Designing a small binder for a ferredoxin subunit

How can a small protein hold on to a surface where acidic side chains lie among exposed hydrophobic ones and open strand edges? Charges and backbone groups give up water on binding, so each needs a suitable partner in return. The target here is the ferredoxin subunit of a non-heme iron oxygenase from Anaerolineae.

Target sequence: MAKQFVTFCNVDEIAPGQREVFDLDRLSVLVLNVEGQFFAVENMCSHEEYELAEGEVMGCCTLECPKHGATFDMRSGEALTAPAYQPIQVFRTRVVDGELQVELDI

Starting binder, 89 residues: QRNDEPELVETREADGFTFRIYVAPDRVVAIVYRANRRGRRRLAAIIIFYRNSYEPEYLYMSEDVERFLRRRDGRELMRHARDRARRLQ

Structure prediction before any mutation:
Amino acid sequence: MAKQFVTFCNVDEIAPGQREVFDLDRLSVLVLNVEGQFFAVENMCSHEEYELAEGEVMGCCTLECPKHGATFDMRSGEALTAPAYQPIQVFRTRVVDGELQVELDI
Amino acid sequence: QRNDEPELVETREADGFTFRIYVAPDRVVAIVYRANRRGRRRLAAIIIFYRNSYEPEYLYMSEDVERFLRRRDGRELMRHARDRARRLQ
């Protein structure tokens, strides 16, 4: 319907280098803090039904699926390497008054 | 372009939960938070009441919110939000 920023938690609950999964009813959202920058992505690899939560971050913005090593750009959701070639969903994030907000279509 | 964005119209507190009620043209969105320490809040539920549907959609629901909603105060909040949704134009 319309996109709305929703507070998930305070920013200090996800320290730099840390991440957290928010399991919504029909959507699992992985939130990552990479050196002070937050990313929010669908917690499911597009290549195989496997969670991305344990995936390695490479460089500023690349997330690797732990199962078969497919990589995704956390900014755009684009699949960057085989075996994935379908994107994952990404969500805008912002920080307002110390709160981490994620844009959801609700 | 953002005229259909839900607008916050009401905030209610009950049993350690904060209910923020937003209104959009075709639905009411209740976003529920639990204060985890001294007013710091964490997402506990997202509930959508559509104008043309009796049953809400639960996008997120923690178990403790679910239990609260079965009690009198929770049922009243749910009925209130549903009534608001039924009055949308």

All structures and binding outcomes below come from computation, and none has been measured. Each variant is compared with the template, the best design up to that point. Substitutions are always in the binder, and residues of the other chain are marked as the target's.

1. What follows from Tyr22→Phe/Arg40→Gln/Ile46→Lys? Tyr22 rests on target Gln4, Arg40 pairs with target Asp12 beside Asn10, and Ile46 grazes target Val6, Leu104 and Ile106. The variant underperforms in silico, and no reliable binding arrangement emerges. Losing a salt bridge and putting a charge beside a hydrophobic patch are both plausible causes.

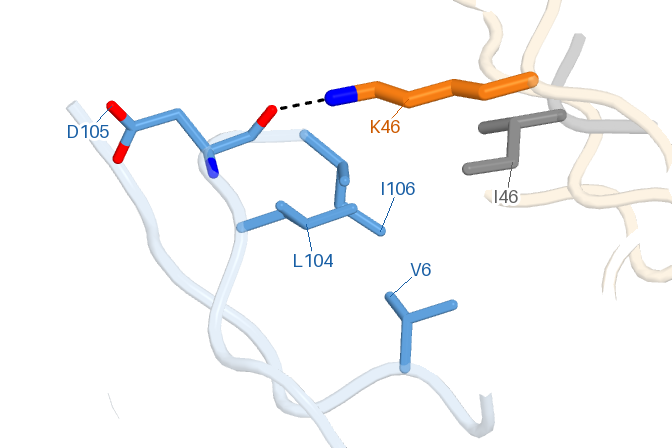
Ile46→Lys near target Val6, Leu104, Asp105 and Ile106, with the old side chain gray, the new one orange and target residues blue. The close-ups each come from a single predicted structure, whose polar contacts are dashed; some don't hold up in repeat predictions, and the text doesn't count them.

2. On the binder's fifth strand, Glu57 forms a salt bridge with target Arg26. How does the charge reversal Glu57→Arg fare? It is predicted to be highly advantageous and becomes the template. Arg57 pairs with the neighboring target Asp25, although some packing elsewhere is lost. A positive side chain probably suits this largely acidic surface better.

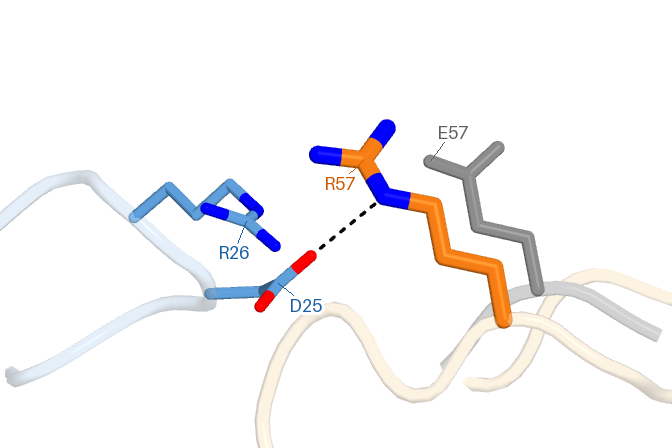
Glu57→Arg beside target Asp25 and Arg26.

3. What does Val29→Phe/Tyr33→Ile/Arg42→Tyr/Leu43→Met do? Val29 brushes target Ile106, Tyr33 hydrogen-bonds to the backbone of target Thr7, Arg42 bridges target Glu13 and Glu20, and Leu43 pairs its backbone with target Phe8. The prediction is severely damaging. The binder docks differently: Phe29 meets target Glu99, Ile33 has no stable partner, Tyr42 reaches target Asp23 and Asp25, and Met43 bonds to the backbone of target Asp23. The lost polar contacts may have been holding the strands in register.

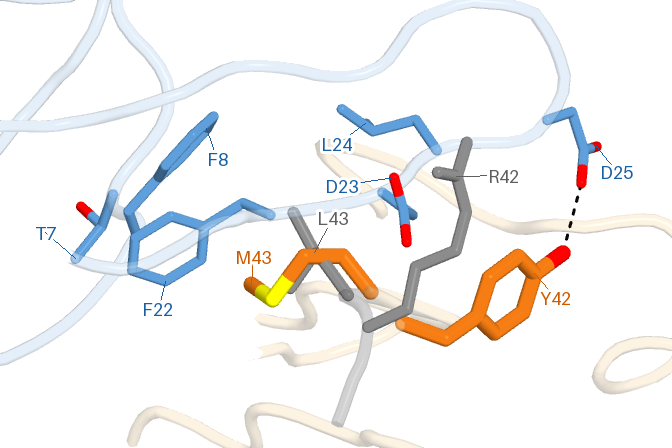
Leu43→Met/Arg42→Tyr with target Thr7, Phe8 and Phe22 through Asp25, the old binder overlaid on the new pose.

4. How does Ile31→Tyr/Arg37→Met/Arg38→Tyr/Leu43→Ile compare? Ile31 sits on target Val6 and Leu43 on target Phe8, while in a loop Arg37 is free and Arg38 pairs with target Asp12. This variant underperforms in silico. Tyr31 adds a hydrogen bond to target Gln4 and Ile43 keeps the backbone pairing, but neither new loop residue engages. Losing the Arg38 salt bridge, along with Asn36's bond to target Glu13, may outweigh the gains.

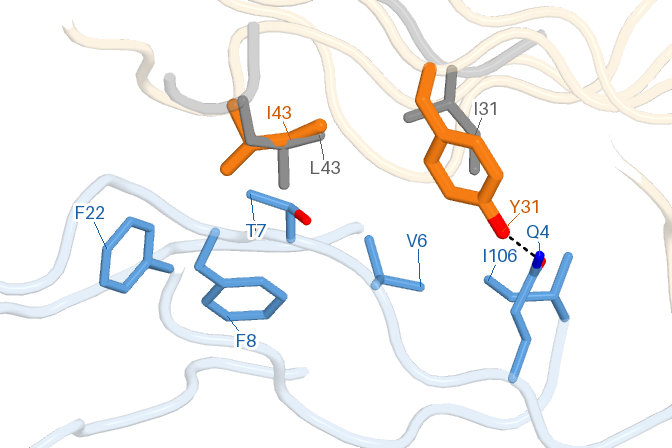
Leu43→Ile/Ile31→Tyr near target Gln4, Val6, Thr7, Phe8, Phe22 and Ile106.

5. Of the residues replaced in Gln1→Gly/Pro6→Leu/Met61→Leu, only Pro6 has a steady contact, with target Gln4. What is the effect? The set is predicted to be advantageous and is carried forward. Leu6 spreads across target Ala2, Gln4 and Ile106, while Gly1 and Leu61 make no lasting contact. Broader hydrophobic packing is a reasonable explanation, though the leucine is not tested alone.

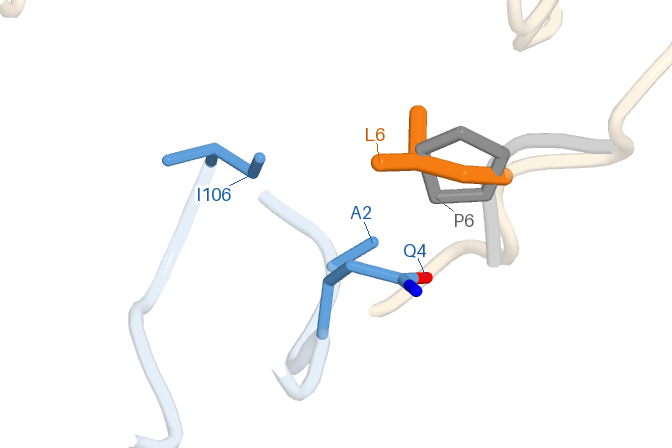
Pro6→Leu among target Ala2, Gln4 and Ile106.

6. What comes of Asn3→Tyr/Asp4→Gly/Ile31→Glu/Arg42→Ile? Asn3 and Asp4 lightly touch the target's N-terminus, Ile31 covers target Val6, and Arg42 holds target Glu13 and Glu20. The variant underperforms badly in silico. Tyr3 and Gly4 gain backbone hydrogen bonds with target Gln4, but Ile42 merely leans on target Cys9, and Glu31 sets a carboxylate against target Val6. Lost salt bridges and a poorly solvated charge could each contribute.

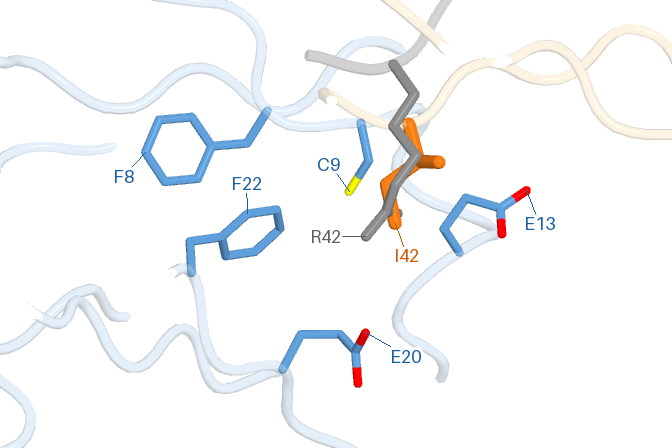
Arg42→Ile with target Phe8, Cys9, Glu13, Glu20 and Phe22.

7. Arg2 only skims target Met1. Does Arg2→Asn matter? It is predicted to be tolerated, with no real change, so the template stays. Asn2 makes a backbone hydrogen bond with target Met1, which seems to be worth little at these chain ends.

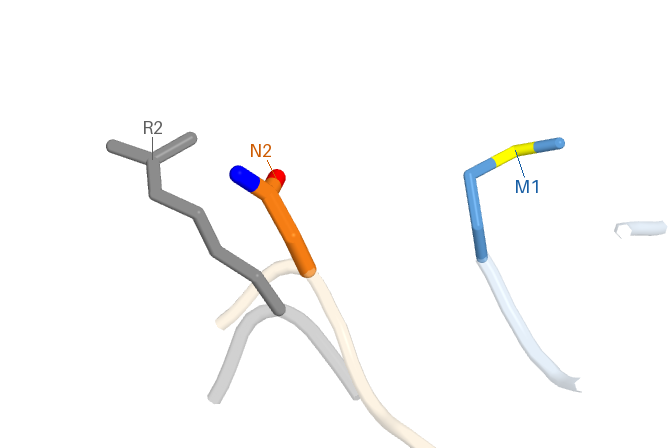
Arg2→Asn next to target Met1.

8. Arg57 pairs with target Asp25. What happens with Arg57→Lys, which keeps the charge? The model predicts that it is damaging. Lys57 makes only glancing contact with target Asp25. Arginine's longer reach and flat guanidinium group probably engage the carboxylate in a way lysine cannot here.

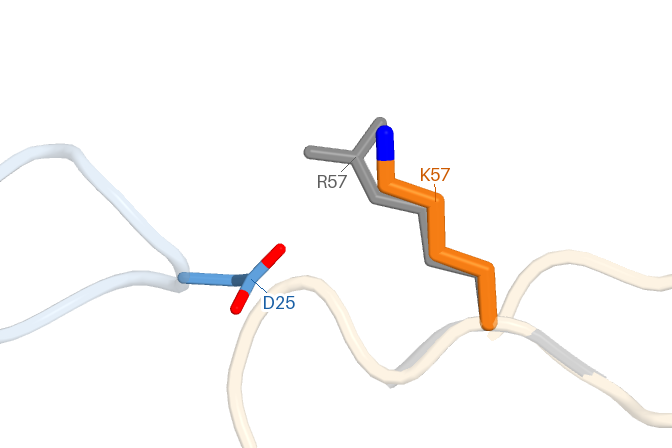
Arg57→Lys beside target Asp25.

9. What about Asp73→Arg, at a position on the second helix with no steady target contact? This reversal is predicted to be tolerated, bringing no gain, and is not kept. Arg73 finds no partner either, suggesting that positive charge needs a nearby acid to be useful.

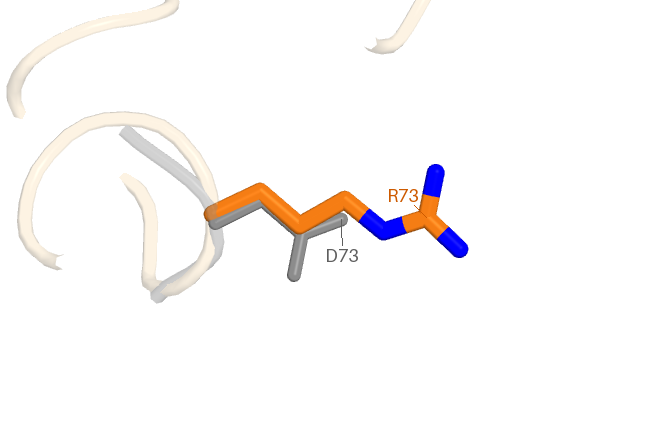
Asp73→Arg, with no target residue near enough to draw.

10. How does Arg2→Asn/Glu5→Val/Glu63→Pro/Leu77→Ala perform? Arg2 and Glu5 graze target Met1 and Ala2, respectively, and the two helix residues have no target partner. The variant outperforms the template in silico and replaces it. Contacts at these positions are essentially unchanged and do not explain why. Arg2→Asn was neutral alone, so the other substitutions or the combination are probably responsible.

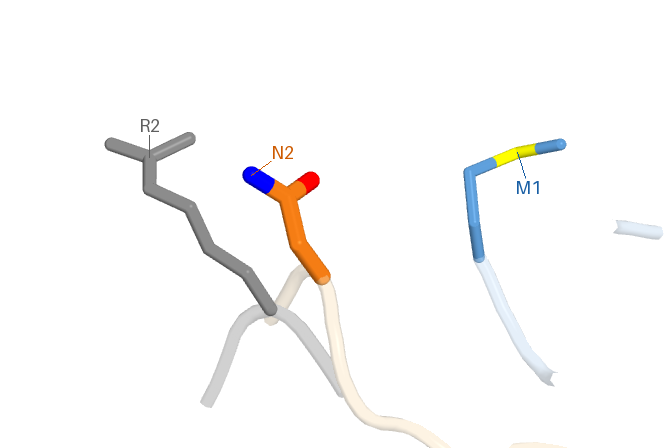
Arg2→Asn near target Met1.

11. Arg34, on the third strand, has no stable hold on the target. What does Arg34→Gln change? It is predicted to be tolerated, about level with the template, which stands. Gln34 is likewise unengaged, and the loss of Asp4's backbone bond to target Met1 appears to cost little.

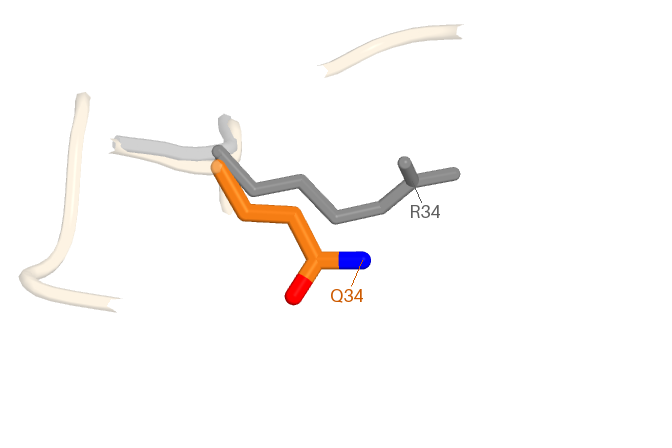
Arg34→Gln, too far from the target for any of its residues to appear.

12. What results from Gly1→Leu/Arg42→Glu/Tyr58→Phe/Leu59→Asp? Gly1 now bonds to the backbone of target Met1, Arg42 bridges target Glu13 and Glu20, and Tyr58 brushes target Asp25. Leu59 pairs its backbone with target Asp25 and lies against target Leu24 and Ile106. The set is predicted to be very damaging, and the model settles on no trustworthy pose. Glu42 would face acids and Asp59 a hydrophobic patch, so either could be disruptive.

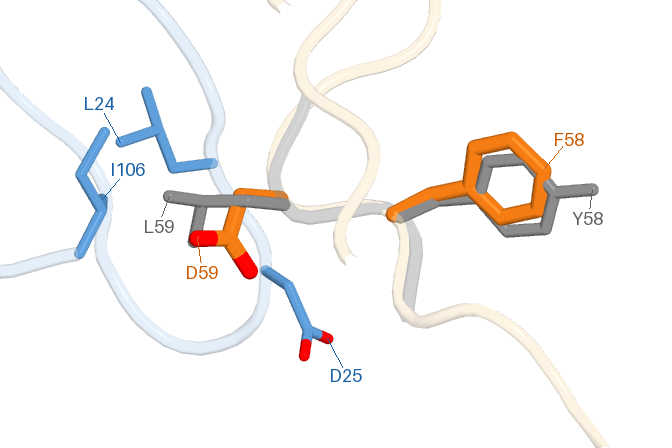
Leu59→Asp/Tyr58→Phe with target Leu24, Asp25 and Ile106, the variant overlaid on the earlier design's pose.

13. Asn36 hydrogen-bonds to target Glu13. How is Asn36→Asp received? The prediction is that it is tolerated, with no net change, and it is not adopted. Asp36 sits near the like charge of target Glu13, but binder Arg40 gains a salt bridge to that glutamate, perhaps compensating.

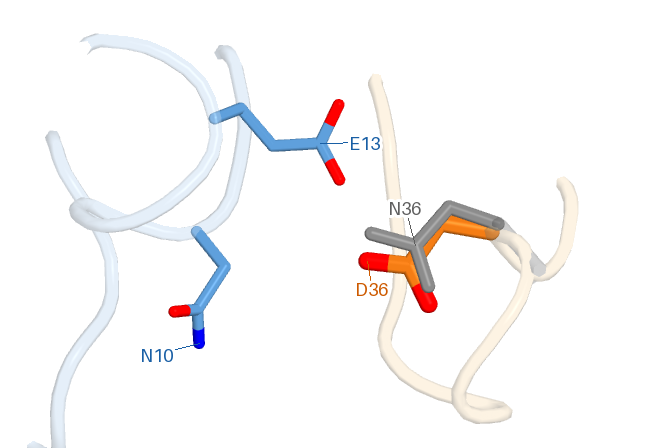
Asn36→Asp near target Asn10 and Glu13.

14. Does Arg20→Glu make a difference, on the second strand where Arg20 has no steady partner? It neither outperforms nor underperforms in silico, and the template is retained. The binder's new glutamate also stays clear of the target, which probably makes its charge unimportant.

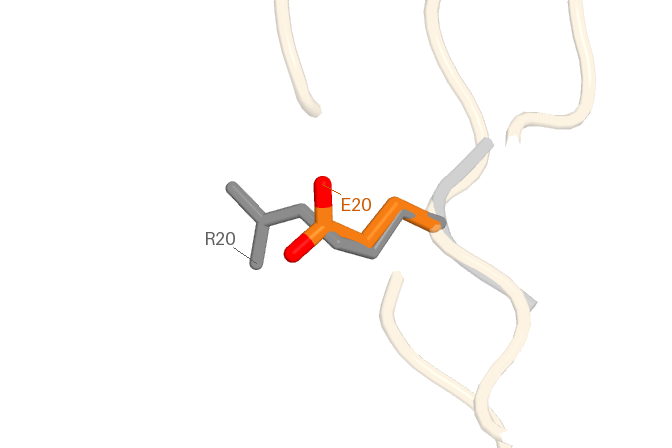
Arg20→Glu, with no target residue within drawing range.

15. In Arg34→Gln/Asn36→Asp/His80→Tyr, only Asn36 starts with a partner, target Glu13. How does the combination do? It is predicted to be tolerated but no better, and is set aside. None of the new residues holds the target, so Asn36's hydrogen bond looks dispensable.

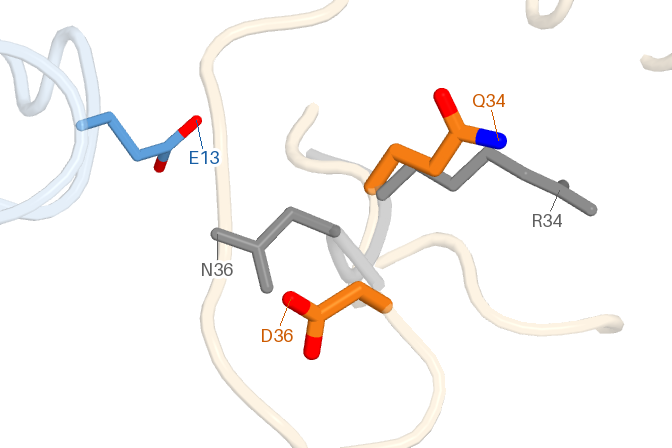
Asn36→Asp/Arg34→Gln with target Glu13.

16. What is the effect of Asn3→Asp/Arg41→Tyr/Ile46→Ala? Asn3 skims target Met1, Arg41 pairs with target Glu99, and Ile46 lies lightly against target Val6, Leu104 and Ile106. In silico, the variant underperforms by a wide margin. The pose shifts: Tyr41 bonds to the backbone of target Val21 and Asp23, Ala46 grazes target Val6 and Thr7, and Asp3 has no partner. Losing the salt bridge or the bulk of Ile46 may let the binder slide.

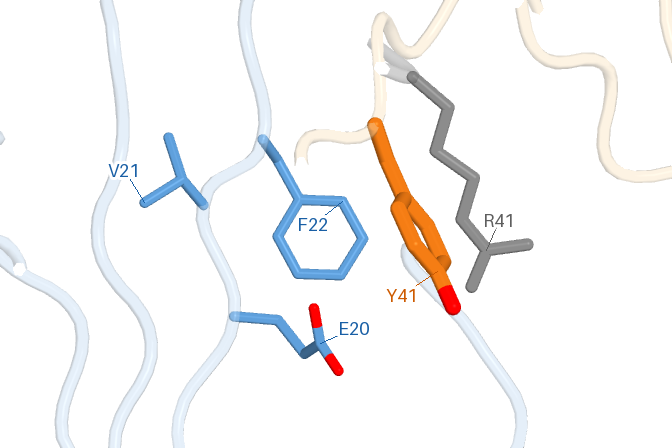
Arg41→Tyr with target Glu20, Val21 and Phe22, the old binder overlaid on the new pose.

17. Where does Leu6→Tyr/Tyr33→Thr/Arg42→Tyr/Tyr60→Phe lead? Leu6 contacts target Ala2, Gln4 and Ile106, Tyr33 bonds to the backbone of target Thr7, Arg42 bridges target Glu13 and Glu20, and Tyr60 rests on target Asp23 and Leu24. The outcome is predicted to be strongly damaging. Tyr6 adds a hydrogen bond to the backbone of target Ile106, but Thr33 loses its bond, Tyr42 forms no salt bridges, and Phe60 keeps only target Leu24. Extra packing and bonding elsewhere apparently cannot replace these polar contacts.

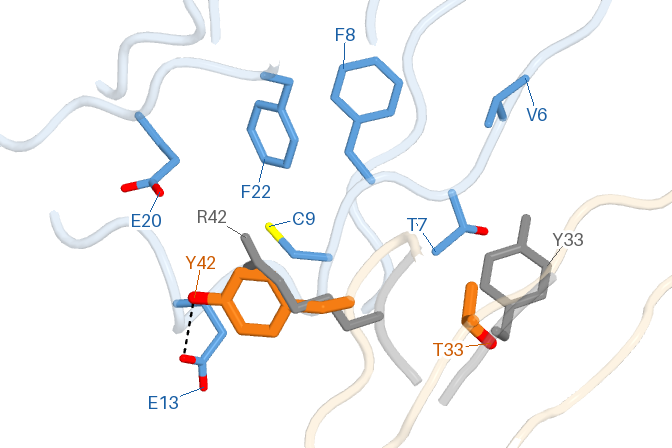
Arg42→Tyr/Tyr33→Thr with target Val6 through Cys9, Glu13, Glu20 and Phe22.

The best design overall is variant 10, which also carries the substitutions of variants 2 and 5. It greatly outperforms the starting binder in silico, with a confidently modelled interface.

Final binder: GNNDVLELVETREADGFTFRIYVAPDRVVAIVYRANRRGRRRLAAIIIFYRNSYEPRYLYLSPDVERFLRRRDGREAMRHARDRARRLQ

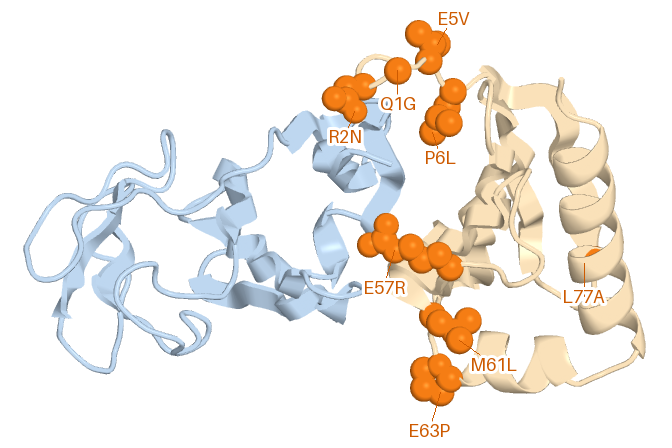
The final complex, with the target pale blue, the binder pale orange and side chains that differ from the start as orange spheres.

What does this target want from a binder? The predictions favor arginines placed against its acids. The clearest case is Arg57 opposite target Asp25, where both glutamate and lysine do worse. Arg38 and Arg40 serve target Asp12, Arg41 serves target Glu99, and Arg42 serves target Glu13 and Glu20. Every variant that replaces one of these four underperforms, always greatly when Arg42 is involved, though other substitutions accompany each.

The predictions also favor hydrophobic side chains over the target's nonpolar patches: Leu6 and Leu59 around target Ile106, Ile31 on target Val6, and Leu43 on target Phe8. The backbones of Leu43 and Leu59 pair with the target's, while Tyr33 bonds to target Thr7 and Tyr60 covers target Asp23 and Leu24. The model results argue against removing the paired arginines or putting charges at binder positions 31, 46 and 59, whereas single charge changes away from the interface make little predicted difference.